# Side-chain edits in a nanobody against (R)-2-hydroxyglutarate dehydrogenase

The starting design is a 121-residue nanobody modelled against a loop-rich surface of (R)-2-hydroxyglutarate dehydrogenase (HgdH) from Acidaminococcus fermentans. All structures and changes in binding here are computed, not measured.

Target sequence: MKVLCYGVRDVELPIFEACNKEFGYDIKCVPDYLNTKETAEMAAGFDAVILRGNCFANKQNLDIYKKLGVKYILTRTAGTDHIDKEYAKELGFPMAFVPRYSPNAIAELAVTQAMMLLRHTAYTTSRTAKKNFKVDAFMFSKEVRNCTVGVVGLGRIGRVAAQIFHGMGATVIGEDVFEIKGIEDYCTQVSLDEVLEKSDIITIHAPYIKENGAVVTRDFLKKMKDGAILVNCARGQLVDTEAVIEAVESGKLGGYGCDVLDGEASVFGKDLEGQKLENPLFEKLVDLYPRVLITPHLGSYTDEAVKNMVEVSYQNLKDLAETGDCPNKIK

Starting design: QVQLQESGGGLVQPGSSLRLSCAASGFDFSNLLMAWVRQAPGKGPEWVSSISHSGTRTWYATSVKGRFSISRDNPSKTLYLQMNSLRPEDSAVYYCARLNRVPEIWTYDYRGQGTQVTVSS

The predicted pose of the binder on its target:
């Protein structure tokens, strides 16, 4: 079976090859995304494609795939909005996705940002990079074992974050809109108000539900402990960016870390050095470094996350080809 | 079998109050986020209000905030919507819904017959 894999970065190539040893596909990896007629035509002679989120399986490209004899459409993403699912189904394309690939990768990044803010390492290392080795009062830190860490959202990622902080010696409390069982060894499930009142560090791992809106509002921030740390590596829409900026500026938040921004497509993935950002809120966030830490959506950019995305995609293809179904089939 | 059965609708005058109920069965009601969704003729479904598993967090659409109150009684597996100061634009079929936990996609599952609320002079 011949498989065309789009949007493959050079560092990922060995993972694609290693995962294929158990499947034996004839794979071709290209750095290009499915976004033009020309990149759709690259699938000539291929049986299946593996997409990324910047690939657009729109009607034009699906028509080209149908003409070329492409049989299977896989995406190594949890999101599927880049595929015209109704039209693909009309054309008879079986499709599958990767709903989960590494809760550890995202949880680790959140813990990392929290610890950098707690221990002031961005501040300190930015000064030593300029040969300033003086110790000052802003470097004084609380040890995490003396902290309460609040985890908002106790799904797979939130539970891993809770386990890591527990392993570091923190008191861990958490909140979820569901009752979560089996966490008692490392986390106490409490109300959101209790998380807000008690936590020195809050890390957000909730899903974004449009009807529920943002989790981190002005009211949320008002109820937090003075000087607490907030981290969001989940979804940018969970946080009122303007409210967070105000809270950092006033000192209500001691620090803010994020791997996501609402509207991040305007900046993430781009080299904008020396330029004014179009979004004035993002300009303010950047100016608040090192009390604000921004990573550009790196949560799943790890060896294990990529391995899982690729393995699950190869397995989805095998299941679709052998049985016409798979657990991760897009319906 | 998962069942959601709505009741308490009716024909009322503007400014009136109604209390909707939803009897739930066939799932662990007390563990789930629950919601009310409404659908007026010729319109798509509109989310109205949600409540967390414990009842400690509530959310309201802007159009109903301050007039509607969601609540739940976990022992009796019942969801409620108290609707005060009703307006003609509140006329719709009202459905209760549960959050359907599908991997990475969070959607409200409403499968009852709904209860009709009609507000007219």
């Amino acid at each position: 079976m011949k498989v065309l894999c789009y949007g493959v970065r050079d560092v990922e190539l060995p993972i694609f090859e290693a995962c294929n040893k158990e499947f034996g596909y004839d794979i071709k990896c290209v750095p290009d995304y499915l976004n033009t007629k020309e990149t759709a035509e690259m699938a000539a002679g291929f049986d299946a494609v593996i997409l990324r989120g910047n690939c657009f399986a729109n009607k034009q490209n699906l028509d080209i795939y149908k003409k070329l004899g492409v049989k299977y459409i896989l995406t190594r993403t949890a999101g599927t909005d880049h595929i015209d699912k109704e039209y693909a189904k009309e054309l008879g394309f079986p499709m599958a996705f990767v709903p989960r690939y590494s809760p550890n990768a995202i949880a680790e990044l959140a813990v990392t940002q929290a610890m950098m803010l707690l221990r002031h390492t961005a501040y300190t290392t930015s000064r030593t990079a300029k040969k300033n080795f003086k110790v000052d009062a802003f470097m004084f830190s609380k040890e995490v074992r003396n902290c309460t860490v609040g985890v908002v959202g106790l799904g797979r990622i939130g539970r891993v974050a809770a386990q890591i902080f527990h392993g570091m010696g923190a008191t861990v409390i958490g909140e979820d809109v569901f009752e979560i069982k089996g966490i008692e060894d490392y986390c106490t499930q409490v109300s959101l108000d209790e998380v807000l009142e008690k936590s020195d560090i809050i890390t957000i791992h909730a899903p974004y539900i449009k009807e529920n809106g943002a989790v981190v509002t002005r009211d949320f921030l008002k109820k937090m402990k003075d000087g607490a740390i907030l981290v969001n590596c989940a979804r940018g829409q969970l946080v009122d960016t303007e409210a967070v900026i105000e809270a950092v500026e006033s000192g209500k938040l001691g620090g803010y870390g994020c791997d996501v921004l609402d509207g991040e497509a305007s900046v993430f993935g781009k080299d904008l050095e020396g330029q004014k950002l179009e979004n004035p809120l993002f300009e303010k966030l950047v100016d608040l470094y090192p009390r604000v830490l921004i990573t550009p959506h790196l949560g799943s950019y790890t060896d294990e996350a990529v391995k899982n995305m690729v393995e699950v995609s190869y397995q989805n293809l095998k299941d679709l080809a052998e049985t016409g179904d798979c657990p991760n089939k897009i319906k | 079998q998962v069942q959601l059965q709505e009741s308490g609708g009716g024909l009322v005058q503007p400014g009136s109050s109604l209390r909707l109920s939803c009897a739930a069965s066939g799932f662990d009601f007390s563990n789930l986020l629950m919601a009310w969704v409404r659908q007026a003729p010729g319109k798509g479904p509109e989310w109205v209000s949600s409540i967390s598993h414990s009842g400690t967090r509530t959310w309201y659409a802007t159009s109903v905030k301050g007039r509607f109150s969601i609540s739940r009684d976990n022992p009796s597996k019942t969801l409620y919507l108290q609707m005060n100061s009703l307006r003609p634009e509140d006329s719709a079929v009202y459905y209760c819904a549960r959050l359907n936990r599908v991997p990475e996609i969070w959607t409200y599952d409403y499968r009852g017959q709904g209860t009709q609320v009609t507000v007219s002079s």

Numbering is sequential along each chain and follows no antibody scheme. The binder's three variable loops, CDR1 to CDR3, gather around target Val177, Phe178 and Glu179. Binder Leu32, Leu33, His53, Trp59 and Trp106 cover the nonpolar pair, while binder Asn31 and His53 hydrogen-bond to this stretch, backbone to backbone. Nearby, binder Arg57 forms a salt bridge with target Glu175.

Each trial edits the binder and is compared with the baseline, the best design so far.

## Trial 1: Tyr108Asn

After Tyr108Asn, the interface is predicted to be less stable. Binder Tyr108, in CDR3, only grazes target Glu211, yet the variant has no reliable bound structure. So faint a contact does not explain the loss, though the ring may help support its own loop. Tyrosine stays.

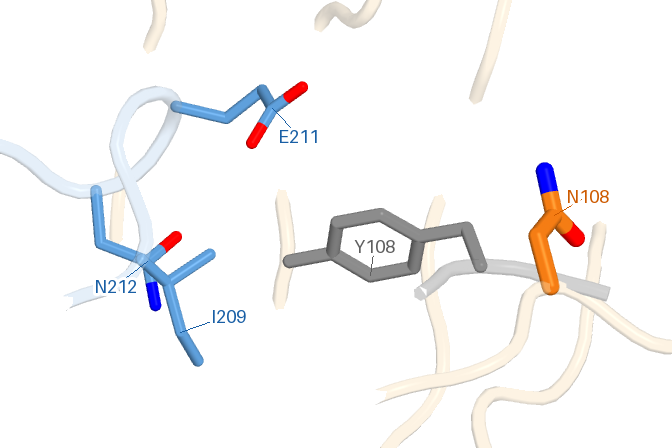
Tyr108Asn, with the old side chain in gray, the new one in orange, and target Ile209, Glu211 and Asn212 in blue. Dashes in these pictures mark polar contacts in a single prediction; the text follows the consensus of the predictions, so the two can differ.

## Trial 2: Leu33Ile

Should Leu33Ile be made, recognition of the target is expected to deteriorate. Binder Leu33, in CDR1, rests against target Val177, whereas the isoleucine variant cannot be placed with confidence. The two side chains are similarly hydrophobic, so shape is the likely cause: isoleucine branches next to the backbone, where room may be scarce. The edit is dropped.

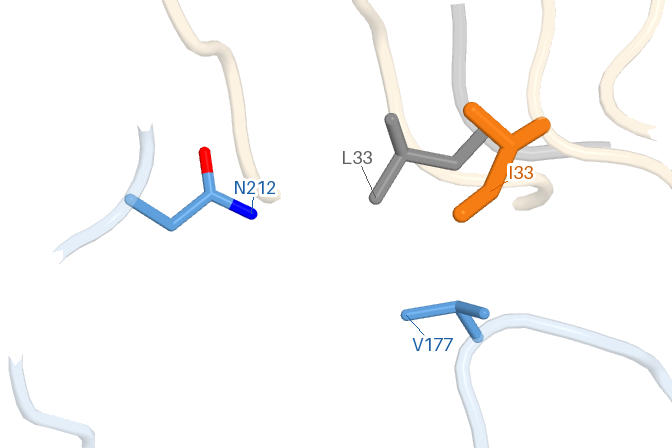
Leu33Ile beside target Val177 and Asn212.

## Trial 3: Leu33Met

Leu33Met is expected to strengthen the complex greatly. Methionine keeps leucine's contact with target Val177 and also reaches Phe178. Its flexible, unbranched chain plausibly fits this nonpolar patch better than either branched residue. The gain comes even though binder Leu99 loses contact with target Phe178, and binder Glu104 with target Arg100. This variant becomes the baseline.

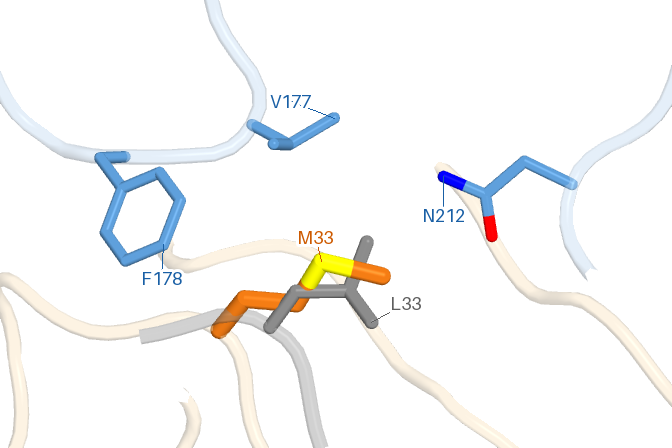
Leu33Met with target Val177, Phe178 and Asn212.

## Trial 4: His53Arg + Trp106Asp

The computed verdict on His53Arg + Trp106Asp is strongly detrimental. In the baseline, His53 of CDR2 lies along target Val177 to Glu179 and hydrogen-bonds to target Gln189. Trp106 of CDR3 covers target Val177, Phe178, Pro207 and Ile209.

No convincing binding arrangement emerges for the variant. Arginine may be too long for the histidine site, and aspartate would put a charge against nonpolar groups, but the two effects cannot be separated. Neither edit is kept.

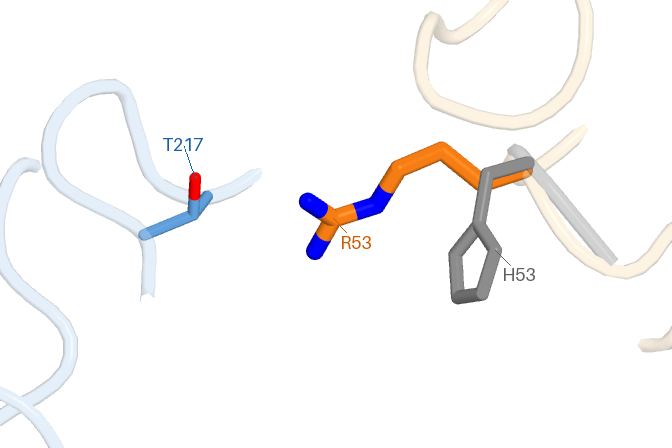
His53Arg near target Thr217, with the old binder laid onto the new pose.

## Trial 5: Asn31Ser + Trp106Tyr

Following Asn31Ser + Trp106Tyr, the nanobody is predicted to bind more strongly. In CDR1, Ser31 preserves the backbone hydrogen bond with target Glu179 and replaces asparagine's packing with a further hydrogen bond to that residue. Binder Tyr106 gives up target Val177 but keeps an aromatic ring against Phe178, Pro207 and Ile209.

Binder Asp28 now lies near target Glu179, a potentially repulsive pairing of like charges. Either edit could account for the net gain, and both enter the baseline.

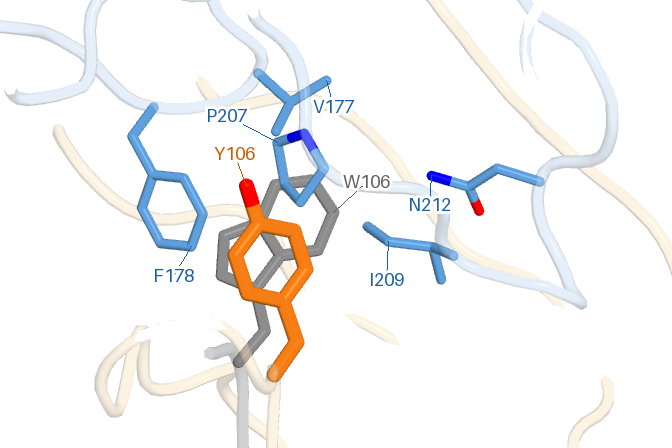
Trp106Tyr among target Val177, Phe178, Pro207, Ile209 and Asn212.

## Trial 6: Ile105Asn

After Ile105Asn, the modelled interface is about as stable as before. Ile105, in CDR3, has no consistent partner on the target, while asparagine lies against target Ile209. Binder Leu99 also regains target Phe178, and binder Arg101 meets target Gly155. Added contacts evidently need not improve a design, and the baseline stands.

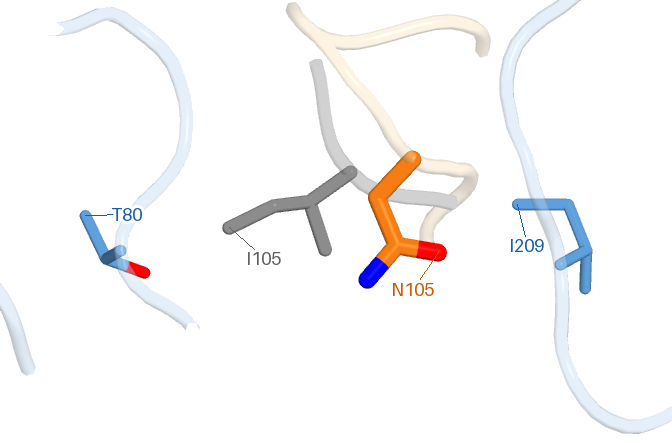
Ile105Asn with target Thr80 and Ile209.

## Trial 7: Ser52Tyr + Tyr106Trp

Should Ser52Tyr + Tyr106Trp be made, recognition is predicted to deteriorate sharply. The small Ser52 of CDR2 sits against target Val177, and binder Tyr106 against target Phe178, Pro207 and Ile209. The variant yields no trustworthy pose. Earlier baselines accommodate Trp106, so suspicion falls on crowding by Tyr52, although that edit is not tested alone. Both edits are discarded.

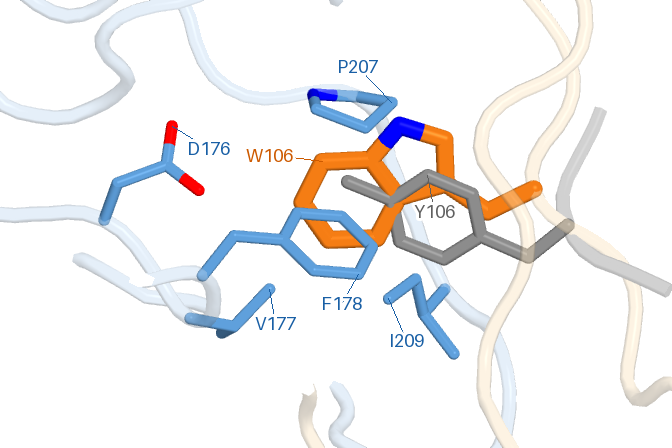
Tyr106Trp with target Asp176, Val177, Phe178, Pro207 and Ile209.

## Trial 8: Ile105Glu

Ile105Glu is expected to leave the strength of the complex essentially unchanged. Where isoleucine makes no lasting contact, glutamate merely brushes target Pro207. Its charge probably remains in water, where it costs and contributes little. The edit is not carried forward.

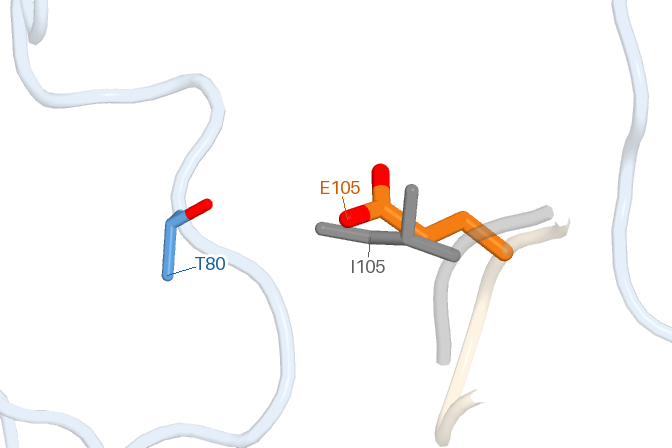
Ile105Glu near target Thr80.

## Trial 9: Ile105Ala

The Ile105Ala edit is computed to be inconsequential. Alanine lightly touches target Ile209, and removing isoleucine's bulk sacrifices no steady contact. Elsewhere, binder Arg57 adds packing against target Glu175, and binder Glu104 hydrogen-bonds to the backbone of target Gly79. Binder Tyr106 trades its contact with target Pro207 for a hydrogen bond to Asn212. These adjustments bring no clear net benefit, so the baseline is retained.

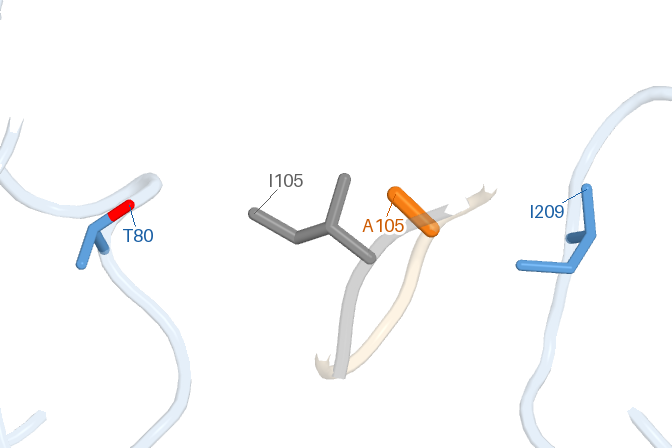
Ile105Ala with target Thr80 and Ile209.

## Trial 10: Ile105Gly

Following Ile105Gly, predicted binding is slightly stronger. Glycine only skims target Pro207 and Ile209. Binder Pro103 gains contact with target Phe97, while binder Trp59 loses its hydrogen bond to the backbone of target Asn212.

Since asparagine, glutamate and even alanine fare about as well as isoleucine, the small advantage may come from glycine's backbone freedom, which could let CDR3 settle more easily. Gly105 joins the baseline.

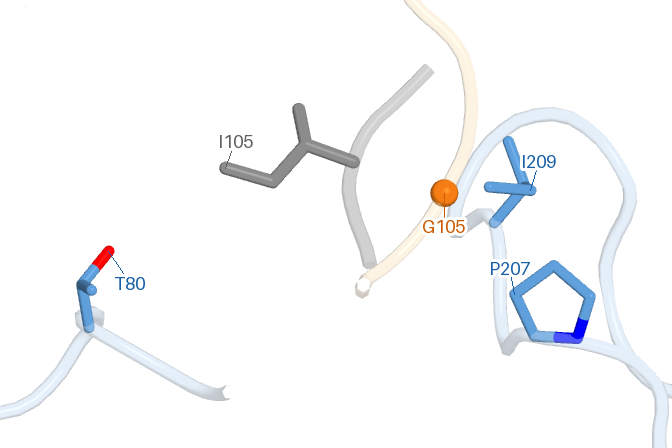
Ile105Gly with target Thr80, Pro207 and Ile209.

## Trial 11: His53Gln

After His53Gln, the interface is predicted to be far less stable. Binder His53 pairs its backbone with that of target Val177, lies against target Val177 to Glu179, and hydrogen-bonds to target Gln189. With glutamine, the binder's placement becomes uncertain. Glutamine can also form hydrogen bonds, so the result suggests that the flat ring and its particular geometry matter. Histidine is kept.

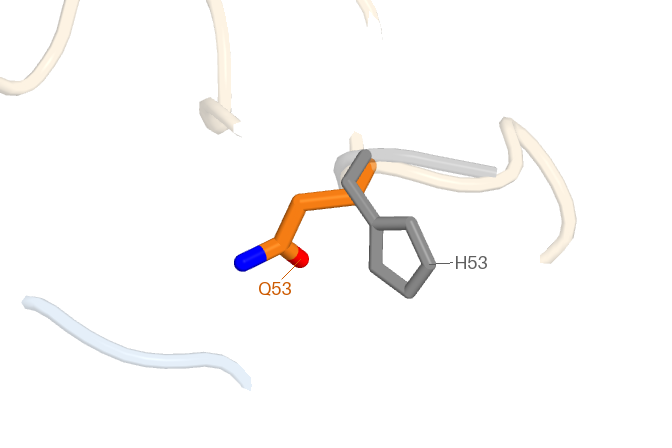
His53Gln, with the old binder laid onto the new pose and no target residue close enough to be drawn.

## Trial 12: Tyr106Met

Should Tyr106Met be made, recognition is expected to continue much as before. Binder Tyr106 touches target Val177, Phe178, Pro207 and Ile209 in this baseline, and methionine retains only Phe178 and Ile209. Binder Trp59 recovers its hydrogen bond to target Asn212, and binder Glu104 replaces Pro103 against target Phe97. Nonpolar coverage at position 106 thus seems to matter more than aromaticity. With no clear gain, tyrosine stays.

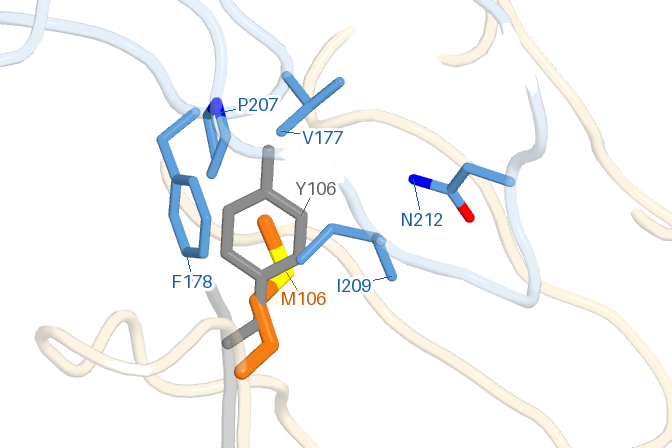
Tyr106Met among target Val177, Phe178, Pro207, Ile209 and Asn212.

## Trial 13: Glu104Tyr

Glu104Tyr is expected to weaken the complex. In the baseline, Glu104 of CDR3 nestles against target Ala78 and Gly79 and forms a salt bridge with target Arg235. Tyrosine gives these up and takes binder Pro103's place against target Phe97. Binder Tyr106 also loses target Val177 and Pro207, though binder Trp59 regains its bond to target Asn212. The new contacts apparently cannot repay the lost charge pair and packing, and the edit is dropped.

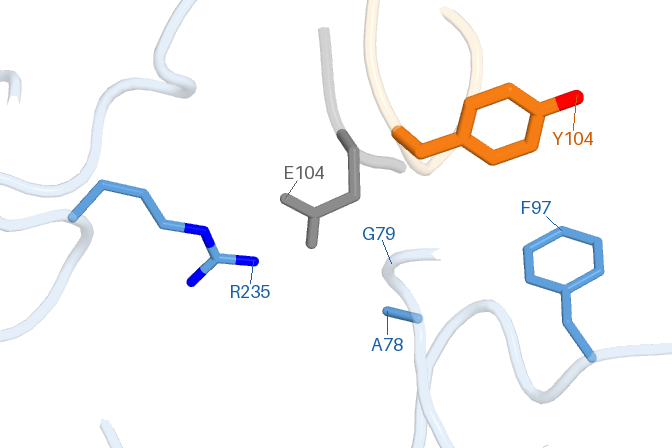
Glu104Tyr with target Ala78, Gly79, Phe97 and Arg235.

## Trial 14: Arg57Ile

The predicted verdict on Arg57Ile is severely detrimental. Arg57, in CDR2, pairs its charge with target Glu175 and leans on target Leu192, whereas the variant has no dependable bound model. Isoleucine offers nonpolar surface but lacks arginine's charge and reach, either of which may be important here. Arginine remains.

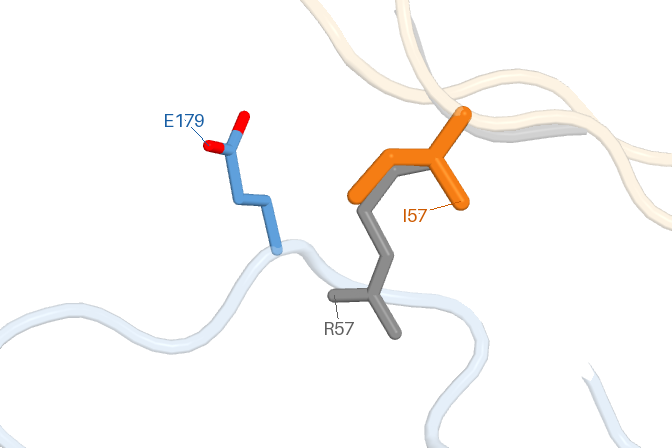
Arg57Ile near target Glu179, with the old binder laid onto the new pose.

## Asn31Ser + Leu33Met + Ile105Gly + Trp106Tyr

The best design overall carries these four edits. Its interface is modelled with confidence, and it is predicted to bind far better than the starting design.

Final design: QVQLQESGGGLVQPGSSLRLSCAASGFDFSSLMMAWVRQAPGKGPEWVSSISHSGTRTWYATSVKGRFSISRDNPSKTLYLQMNSLRPEDSAVYYCARLNRVPEGYTYDYRGQGTQVTVSS

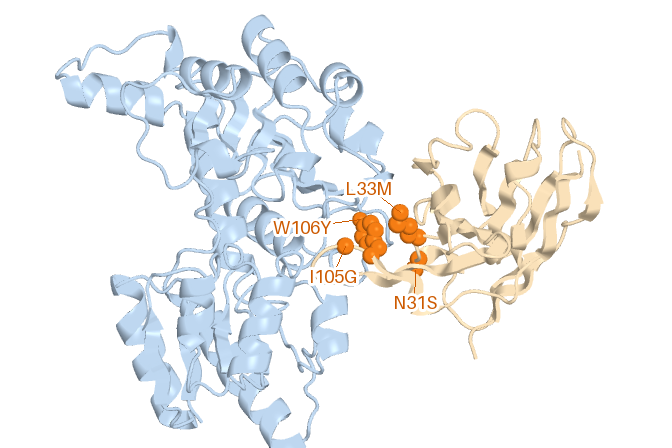
The whole final complex, with the target in pale blue, the binder in pale orange and the side chains that differ from the start as orange spheres.

## What this target wants from a binder

The predictions favor close, nonpolar packing around target Val177 and Phe178. On the binder, that means unbranched methionine at position 33, histidine at 53, and a sizeable, largely nonpolar side chain at 106, where tyrosine and methionine fare alike. Binder Leu32 and Trp59 complete this patch, although neither is varied.

Around that core, they favor complementary charges: binder Arg57 with target Glu175, and binder Glu104 with target Arg235. Binder Ser31 offers hydrogen bonds to target Glu179, but its benefit is seen only together with Tyr106. Binder position 105 is permissive, with a slight preference for glycine.

The predictions argue against isoleucine at binder position 33, and against giving up His53, either of those salt bridges, or Tyr108 despite its faint contact. Bulk at position 52 and negative charge at 106 also look unfavorable, though the evidence for each comes only from paired edits.